The target was the acyl-CoA thioesterase from Sphingomonadales.

Target sequence: MADSFRMALNPAPEDIDENGHVNNIVYVKWLQDVATSHWAAIAPAEAQARYLWVISRQEIDYRAPSFAGETLQAETWAENPKGARFDRYTRITGPDGSLRVQAKTTWVIMDRELKRPARLRPELIALFLKS

Starting binder sequence: GEEDEVFEEEEANIEHKNPNLNADVERISETEFEILLMDMDGNELSKKIVPAGTTIKDLDKIVVEMAVKATGLDPGDFEVIKRRR

Backbone model:
Amino acid sequence: MADSFRMALNPAPEDIDENGHVNNIVYVKWLQDVATSHWAAIAPAEAQARYLWVISRQEIDYRAPSFAGETLQAETWAENPKGARFDRYTRITGPDGSLRVQAKTTWVIMDRELKRPARLRPELIALFLKS
Amino acid sequence: GEEDEVFEEEEANIEHKNPNLNADVERISETEFEILLMDMDGNELSKKIVPAGTTIKDLDKIVVEMAVKATGLDPGDFEVIKRRR
Repeated sequence: MADSFRMALNPAPEDIDENGHVNNIVYVKWLQDVATSHWAAIAPAEAQARYLWVISRQEIDYRAPSFAGETLQAETWAENPKGARFDRYTRITGPDGSLRVQAKTTWVIMDRELKRPARLRPELIALFLKS
Repeated sequence: GEEDEVFEEEEANIEHKNPNLNADVERISETEFEILLMDMDGNELSKKIVPAGTTIKDLDKIVVEMAVKATGLDPGDFEVIKRRR
């Protein structure tokens, strides 16, 4: 069972388009911020020093607009590790609990020194999943 | 010779003109290692379990056989280049 990570998102003035909506490109930034914050929170220093993650594919559903002044909640978790690839799911909800965005992002773990995909070893997988 | 030494833990890279592959070897128990063959996009191509007593020479042969099966190229087109951490 995957452990979820939660993070508040607060649109900045520059994130808002002329219609008062969070620009779709901002969600792309937020999806990356949430993922990197999750990794930073769960990974030991040696893993953070040895590995980096790169996106292979990202699928984003824009379900409803978000507005200036809202505090949004991101919830993210990872599933289906195989080889060097891990699927990340993220949901972004508004203060009323309504779904604004959901996404599936395929991440590839890379060895920083070797500059190649690295195996997702059991101890790395365990950081994301409940024992 | 060093080719007869028992493999302990080692990351090995298989380099071929095209395609490049990555073979990762991990101890999964006191008696077994697992070889994971991946492409450079991190996709798993195959896995194989070998005894912990497998020699470096036999390991290289097994890795090349896995690469031949995955690619259809000749065994002589591969060079195993080892990297340790």

Every structure and outcome described here is a computed view of the interface, and none was measured in a laboratory.

The first design carried I35E, and relative to the starting binder, predicted binding was essentially unchanged. Ile35, on the binder's third strand, only grazed the target's Arg119, and glutamate did the same, forming no salt bridge despite its complementary charge. Elsewhere, binder Met38 lost contact with target Ala118. The starting sequence remained the working design.

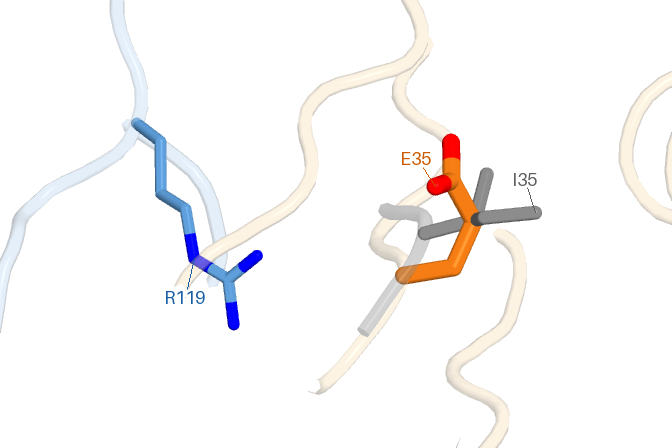
The I35E swap beside target Arg119, with the old side chain in gray, the new one in orange and the target in blue. The close-ups each come from a single predicted structure, whose polar contacts are dashed; a bond that most other predictions lack is treated as absent in the text.

The variant with L36S and M40E was predicted to bind the target worse. Leu36, on the binder's third strand, had rested against target Arg119, and the loop residue Met40 against target Arg116 and Pro117. Both swaps replaced hydrophobic side chains with polar ones, which may have cost that packing. The complex could not be modelled reliably, and the pair was dropped.

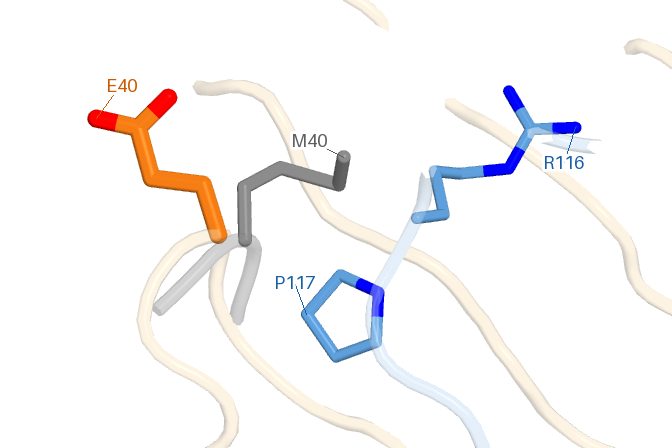
The M40E swap with target Arg116 and Pro117.

In the model, L36I together with D41L appeared to leave the binder worse at binding the target. The first swap reshaped the side chain lying against target Arg119. The second altered a binder loop residue whose backbone had hydrogen-bonded to target Arg85. No dependable arrangement of the two chains emerged to show which mattered, and neither was kept.

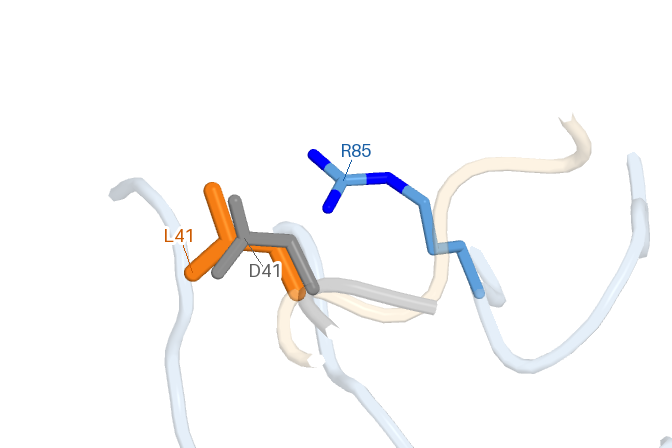
The D41L swap with target Arg85.

Next came E26M with G42E, and the prediction was greatly reduced binding. Binder Glu26, on the second strand, had formed salt bridges with target Arg119 and Arg121, while the loop residue Gly42 had shared a backbone-to-backbone hydrogen bond with target Ala84. Glycine permits close approaches and unusual backbone angles, so a side chain there may have been disruptive. With two swaps and no trustworthy model of the complex, however, the cause stayed uncertain. Both were discarded.

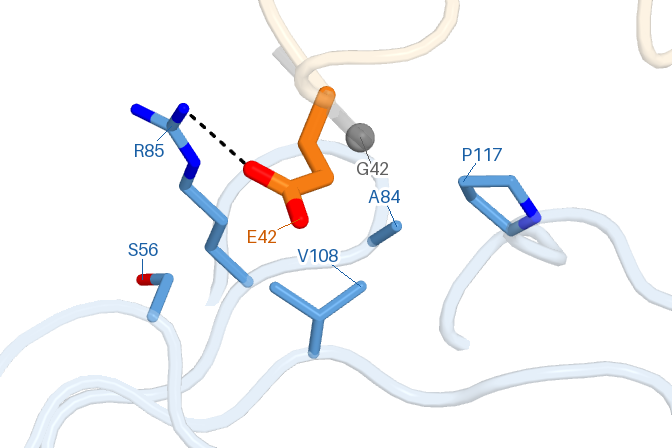
The G42E swap among target Ser56, Ala84, Arg85, Val108 and Pro117.

The thing to know about L36S alone was that it weakened the predicted interaction. Again the binder could not be placed with confidence. Arginine offers a hydrocarbon stem as well as a charged tip, and serine was probably too small and polar to cover target Arg119 as leucine had. This swap, also rejected, could account for the earlier loss alongside M40E, leaving that partner's effect unknown.

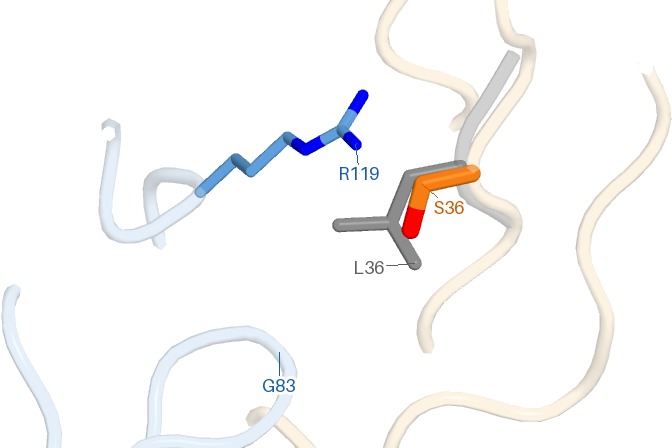
The L36S swap with target Gly83 and Arg119.

With E9G, predicted binding improved relative to the working design. Neither glutamate nor glycine at this binder loop position made a lasting contact with the target. Elsewhere, binder Glu26 no longer sat close to the like charge of target Glu123. A more flexible loop might have eased that repulsion, but no direct contact explained the gain. E9G entered the working design.

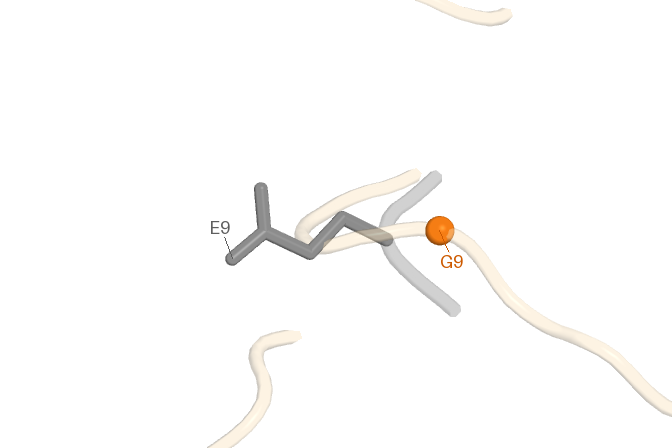
The E9G swap, with no target residue near enough to be drawn.

The E11A variant was expected to bind about as well as the working design. Glu11, on the binder's first strand, had formed salt bridges with target Arg50 and Arg121, whereas alanine merely brushed Arg121. Those bridges apparently contributed little on balance, as often happens when water competes for charged groups. Glu11 was retained.

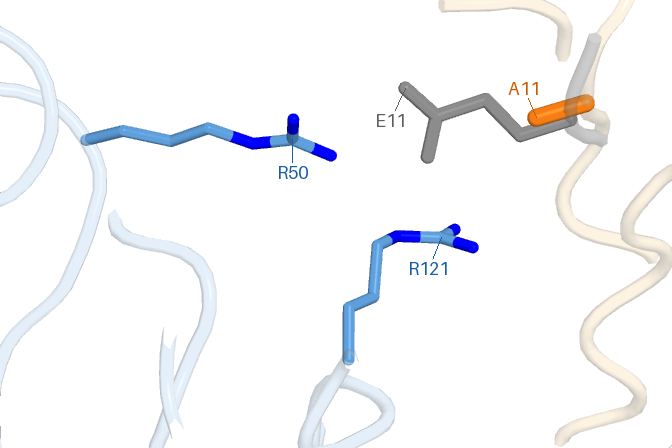
The E11A swap with target Arg50 and Arg121.

As modelled, I35Q with L36H left the binder worse at engaging the target. On the binder's third strand, Gln35 lost the faint contact with target Arg119, while His36 still lay against that residue. Binder Asp24 lost its backbone hydrogen bond to Arg119, and binder Glu26 lost both its packing there and its salt bridge to target Arg121. New contacts, from Glu26 to target Pro122 and from binder Met38 to target Pro117 and Arg119, evidently did not compensate. The pair seemed to disturb the fit around Arg119 and was set aside.

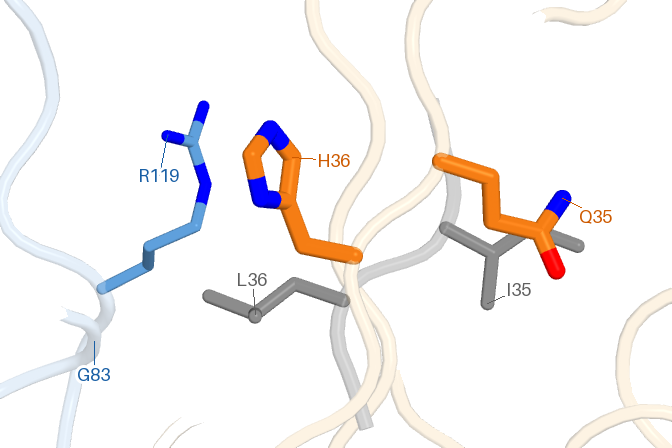
The L36H and I35Q swaps with target Gly83 and Arg119.

For R85F, the predicted call was no real change in binding. The binder's own Arg85, at the end of its chain, had formed a salt bridge with target Asp111 while lying against the like-charged target Arg50. Phenylalanine made no consistent contact, so an attraction and a repulsion may have vanished together. Binder Glu26 also came near target Glu123 again. The swap was not adopted.

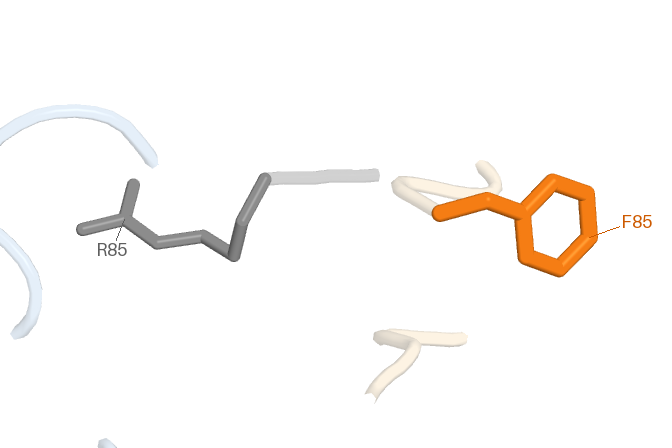
The R85F swap, with the old binder laid onto the new pose and no target residue close enough to be drawn.

The main point about L36I alone was that it weakened the computed interaction. Isoleucine still met target Arg119, but binder Met38 lost its contact with target Ala84. Isoleucine matches leucine in size and is similarly hydrophobic, yet it branches closer to the backbone, which suggested that this site was sensitive to shape. Leu36 stayed.

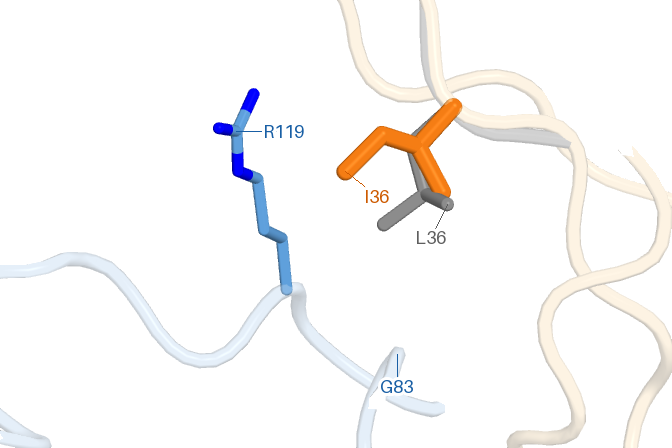
The L36I swap with target Gly83 and Arg119.

When E15I and L36T were combined, predicted binding deteriorated relative to the working design. Binder Glu15, on the first strand, had lain against target Arg116 and formed a salt bridge with it, whereas isoleucine scarcely reached it. Thr36 likewise only skimmed target Arg119. Binder Asp24 and Glu34 lost their backbone hydrogen bonds to Arg119, and Asp24 lost its salt bridge too, suggesting that leucine had helped position the arginine for its polar partners. Neither swap was carried forward.

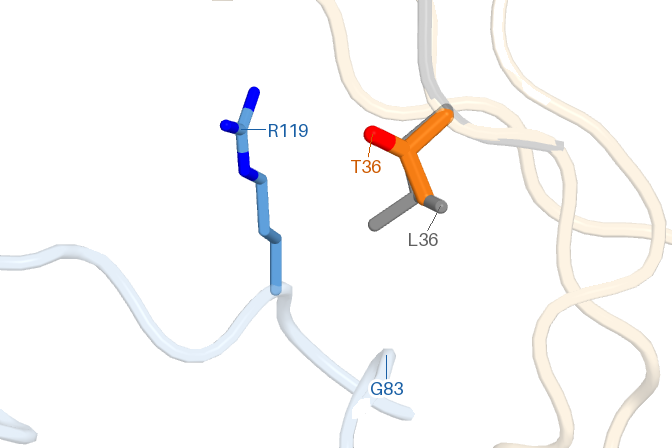
The L36T swap with target Gly83 and Arg119.

The variant with only E15I was predicted to bind about as well as the working design. The salt bridge to target Arg116 disappeared and isoleucine found no regular partner, so that charge pair seemed dispensable. This pointed to L36T as the likely source of the preceding loss. The working design was left as it stood.

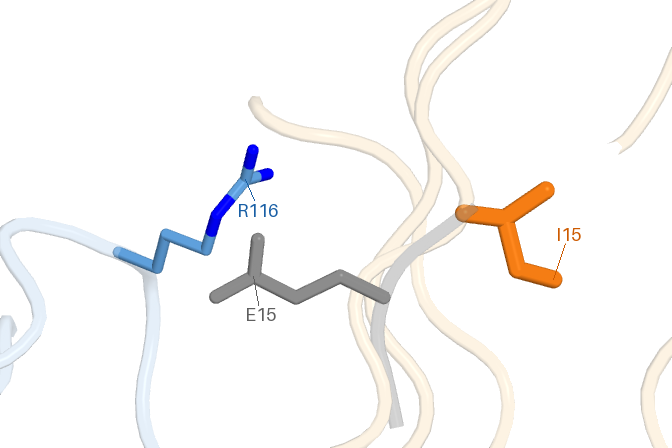
The E15I swap with target Arg116.

In the model, E15F with D41E appeared to make the binder better at binding the target. At binder position 15, the salt bridge and packing with target Arg116 gave way to a hydrogen bond from the binder's backbone. In the loop, Glu41 kept the backbone hydrogen bond that aspartate had made to target Arg85. The first strand may have settled more favorably against Arg116, but neither swap could be credited separately. Both joined the working design.

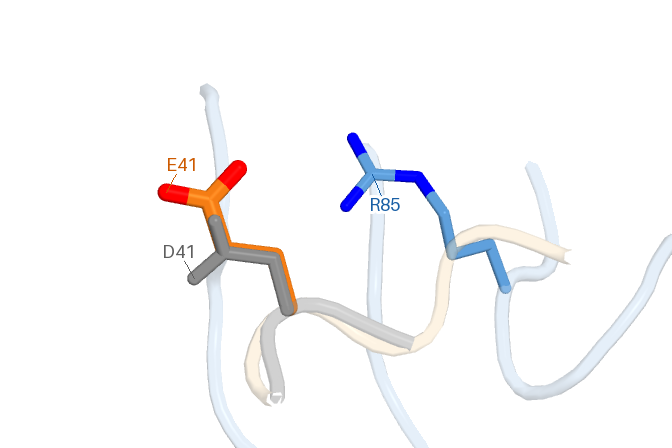
The D41E swap with target Arg85.

D24W came next, and the prediction was little effect on binding. Asp24, on the binder's second strand, had held target Arg119 through packing, a salt bridge and a backbone hydrogen bond. Tryptophan instead spread across target Leu114, Ala118 and Arg119 and hydrogen-bonded to the backbone of Pro117. Binder Asn22 gained contact with target Arg116, while binder Glu34 lost its backbone bond to Arg119. Broader packing seemed only to repay the lost polar interactions, and Asp24 was kept.

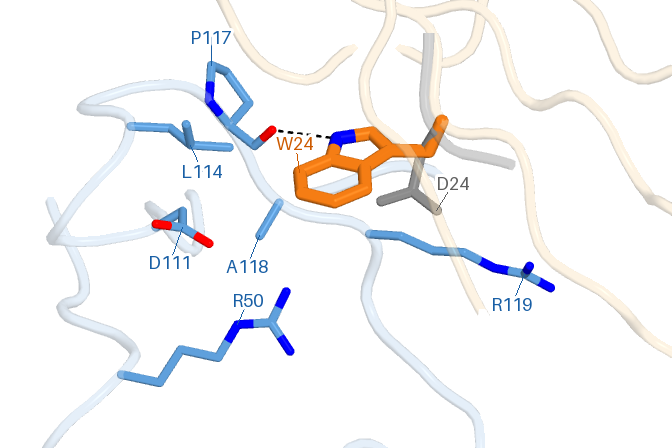
The D24W swap among target Arg50, Asp111, Leu114, Pro117, Ala118 and Arg119.

The thing to know about E26L with K47R was that the pair strengthened the predicted interaction. Binder Leu26 stayed against target Arg119, giving up the salt bridges to Arg119 and Arg121 but also removing a negative charge near target Glu123. On the binder's fourth strand, Lys47 had made no persistent contact, and Arg47 sat near the like charge of Arg119. Hydrophobic packing with less repulsion from Glu123 was a plausible explanation, although the swaps were not separated. Both passed into the working design.

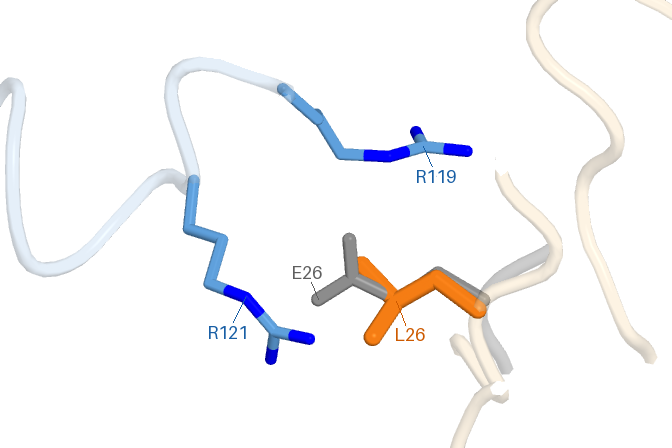
The E26L swap with target Arg119 and Arg121.

With R83F, modelled binding remained about level with the working design. Arginine and phenylalanine at this position on the binder's fifth strand both leaned on target Leu114. The arginine's hydrocarbon stem presumably served that nonpolar contact as well as a ring did, and the swap was not taken up.

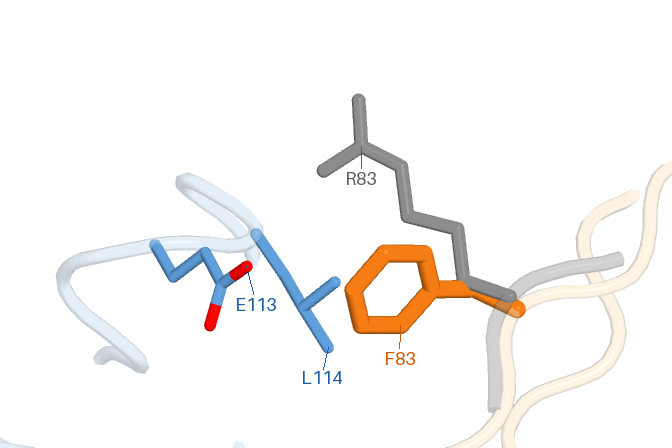
The R83F swap with target Glu113 and Leu114.

The N22V variant was computed to bind the target about equally well. Asn22, on the binder's second strand, had hydrogen-bonded to the backbone of target Pro117, whereas valine rested against target Arg116. Binder Asn20 lost a hydrogen bond to Arg116, and binder Phe15 and Met38 lost contact with target Leu114 and Ala118, respectively. The new packing may have offset these losses. Asn22 remained.

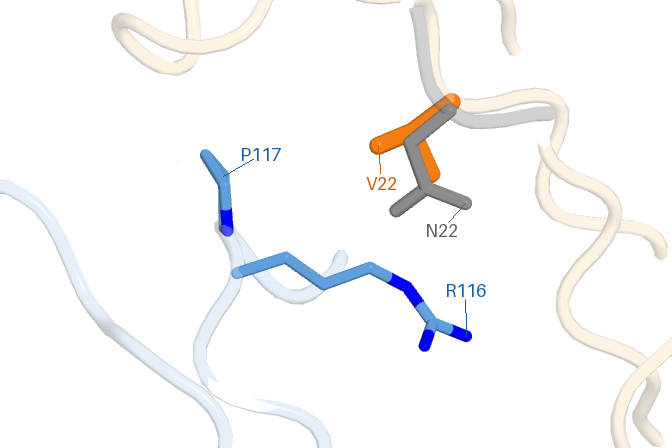
The N22V swap with target Arg116 and Pro117.

In the model, H16F appeared to leave the binder far better at binding the target. Neither histidine nor phenylalanine at this first-strand position kept any regular contact with the target, so the effect seemed indirect. Target Arg116 gained a hydrogen bond from the backbone of binder Ile14, along with a hydrogen bond and packing from binder Asn22, while losing its bond to binder Asn20. Binder Phe15 left target Leu114, and binder Asp24 lost its backbone bond to target Arg119. Phenylalanine may have fitted better within the binder and adjusted the strands around Arg116. The swap was kept.

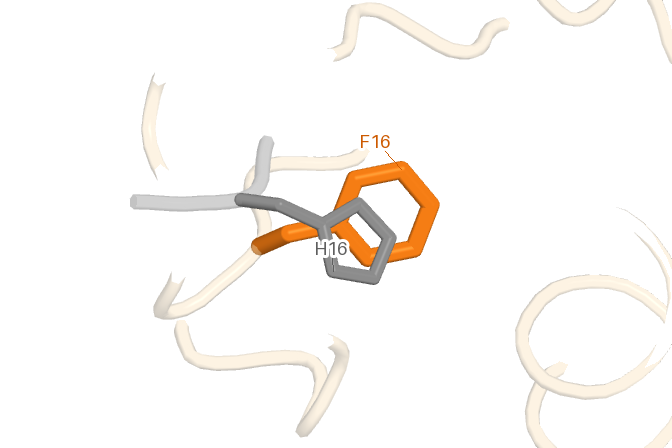
The H16F swap, with no target residue near enough to be drawn.

That design was the best overall. It carried E9G, E15F, H16F, E26L, D41E and K47R, had a confidently modelled interface, and was predicted to bind far better than the starting binder.

Final binder sequence: GEEDEVFEGEEANIFFKNPNLNADVLRISETEFEILLMDMEGNELSRKIVPAGTTIKDLDKIVVEMAVKATGLDPGDFEVIKRRR

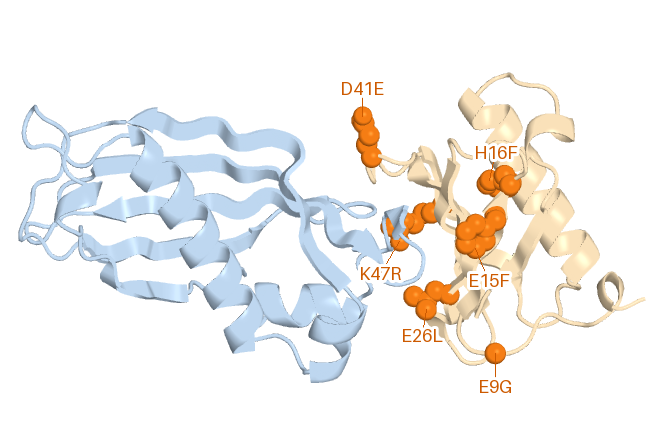
The whole final complex, with the target in pale blue, the binder in pale orange and the side chains that differ from the start as orange spheres.

Taken together, the predictions favored a binder that surrounded the target's Arg116 to Arg119 segment with both nonpolar surface and polar partners. At target Arg119, binder Leu26 and Leu36 supplied packing, while Asp24 and Glu34 supplied negative charge. Position 36 showed the clearest preference, for leucine: serine and isoleucine each lowered predicted binding, as did the pairs containing histidine or threonine. At target Arg116, the favored arrangement combined hydrophobic side chains at binder positions 15 and 40 with hydrogen bonds from Asn22 and the backbones of Ile14 and Ala23. Phenylalanine at binder position 16 and glycine at position 9 were also favored, although neither made steady contact.

The target's Lys82 to Arg85 stretch formed the other main patch, met by the binder's hydrophobic Met38 and by the loop from Glu41 to Glu44, largely through hydrogen bonds involving backbone atoms. The predictions favored an acidic residue at binder position 41 and glycine at 42, though that evidence came only from paired swaps. They gave little reason to pursue salt bridges for their own sake, since those at binder positions 11 and 15 could be removed at little predicted cost, and aromatic rings at 24, 83 and 85 brought no gain. Chiefly, they argued against replacing binder Leu36 and, less certainly, against disturbing the loop around Gly42.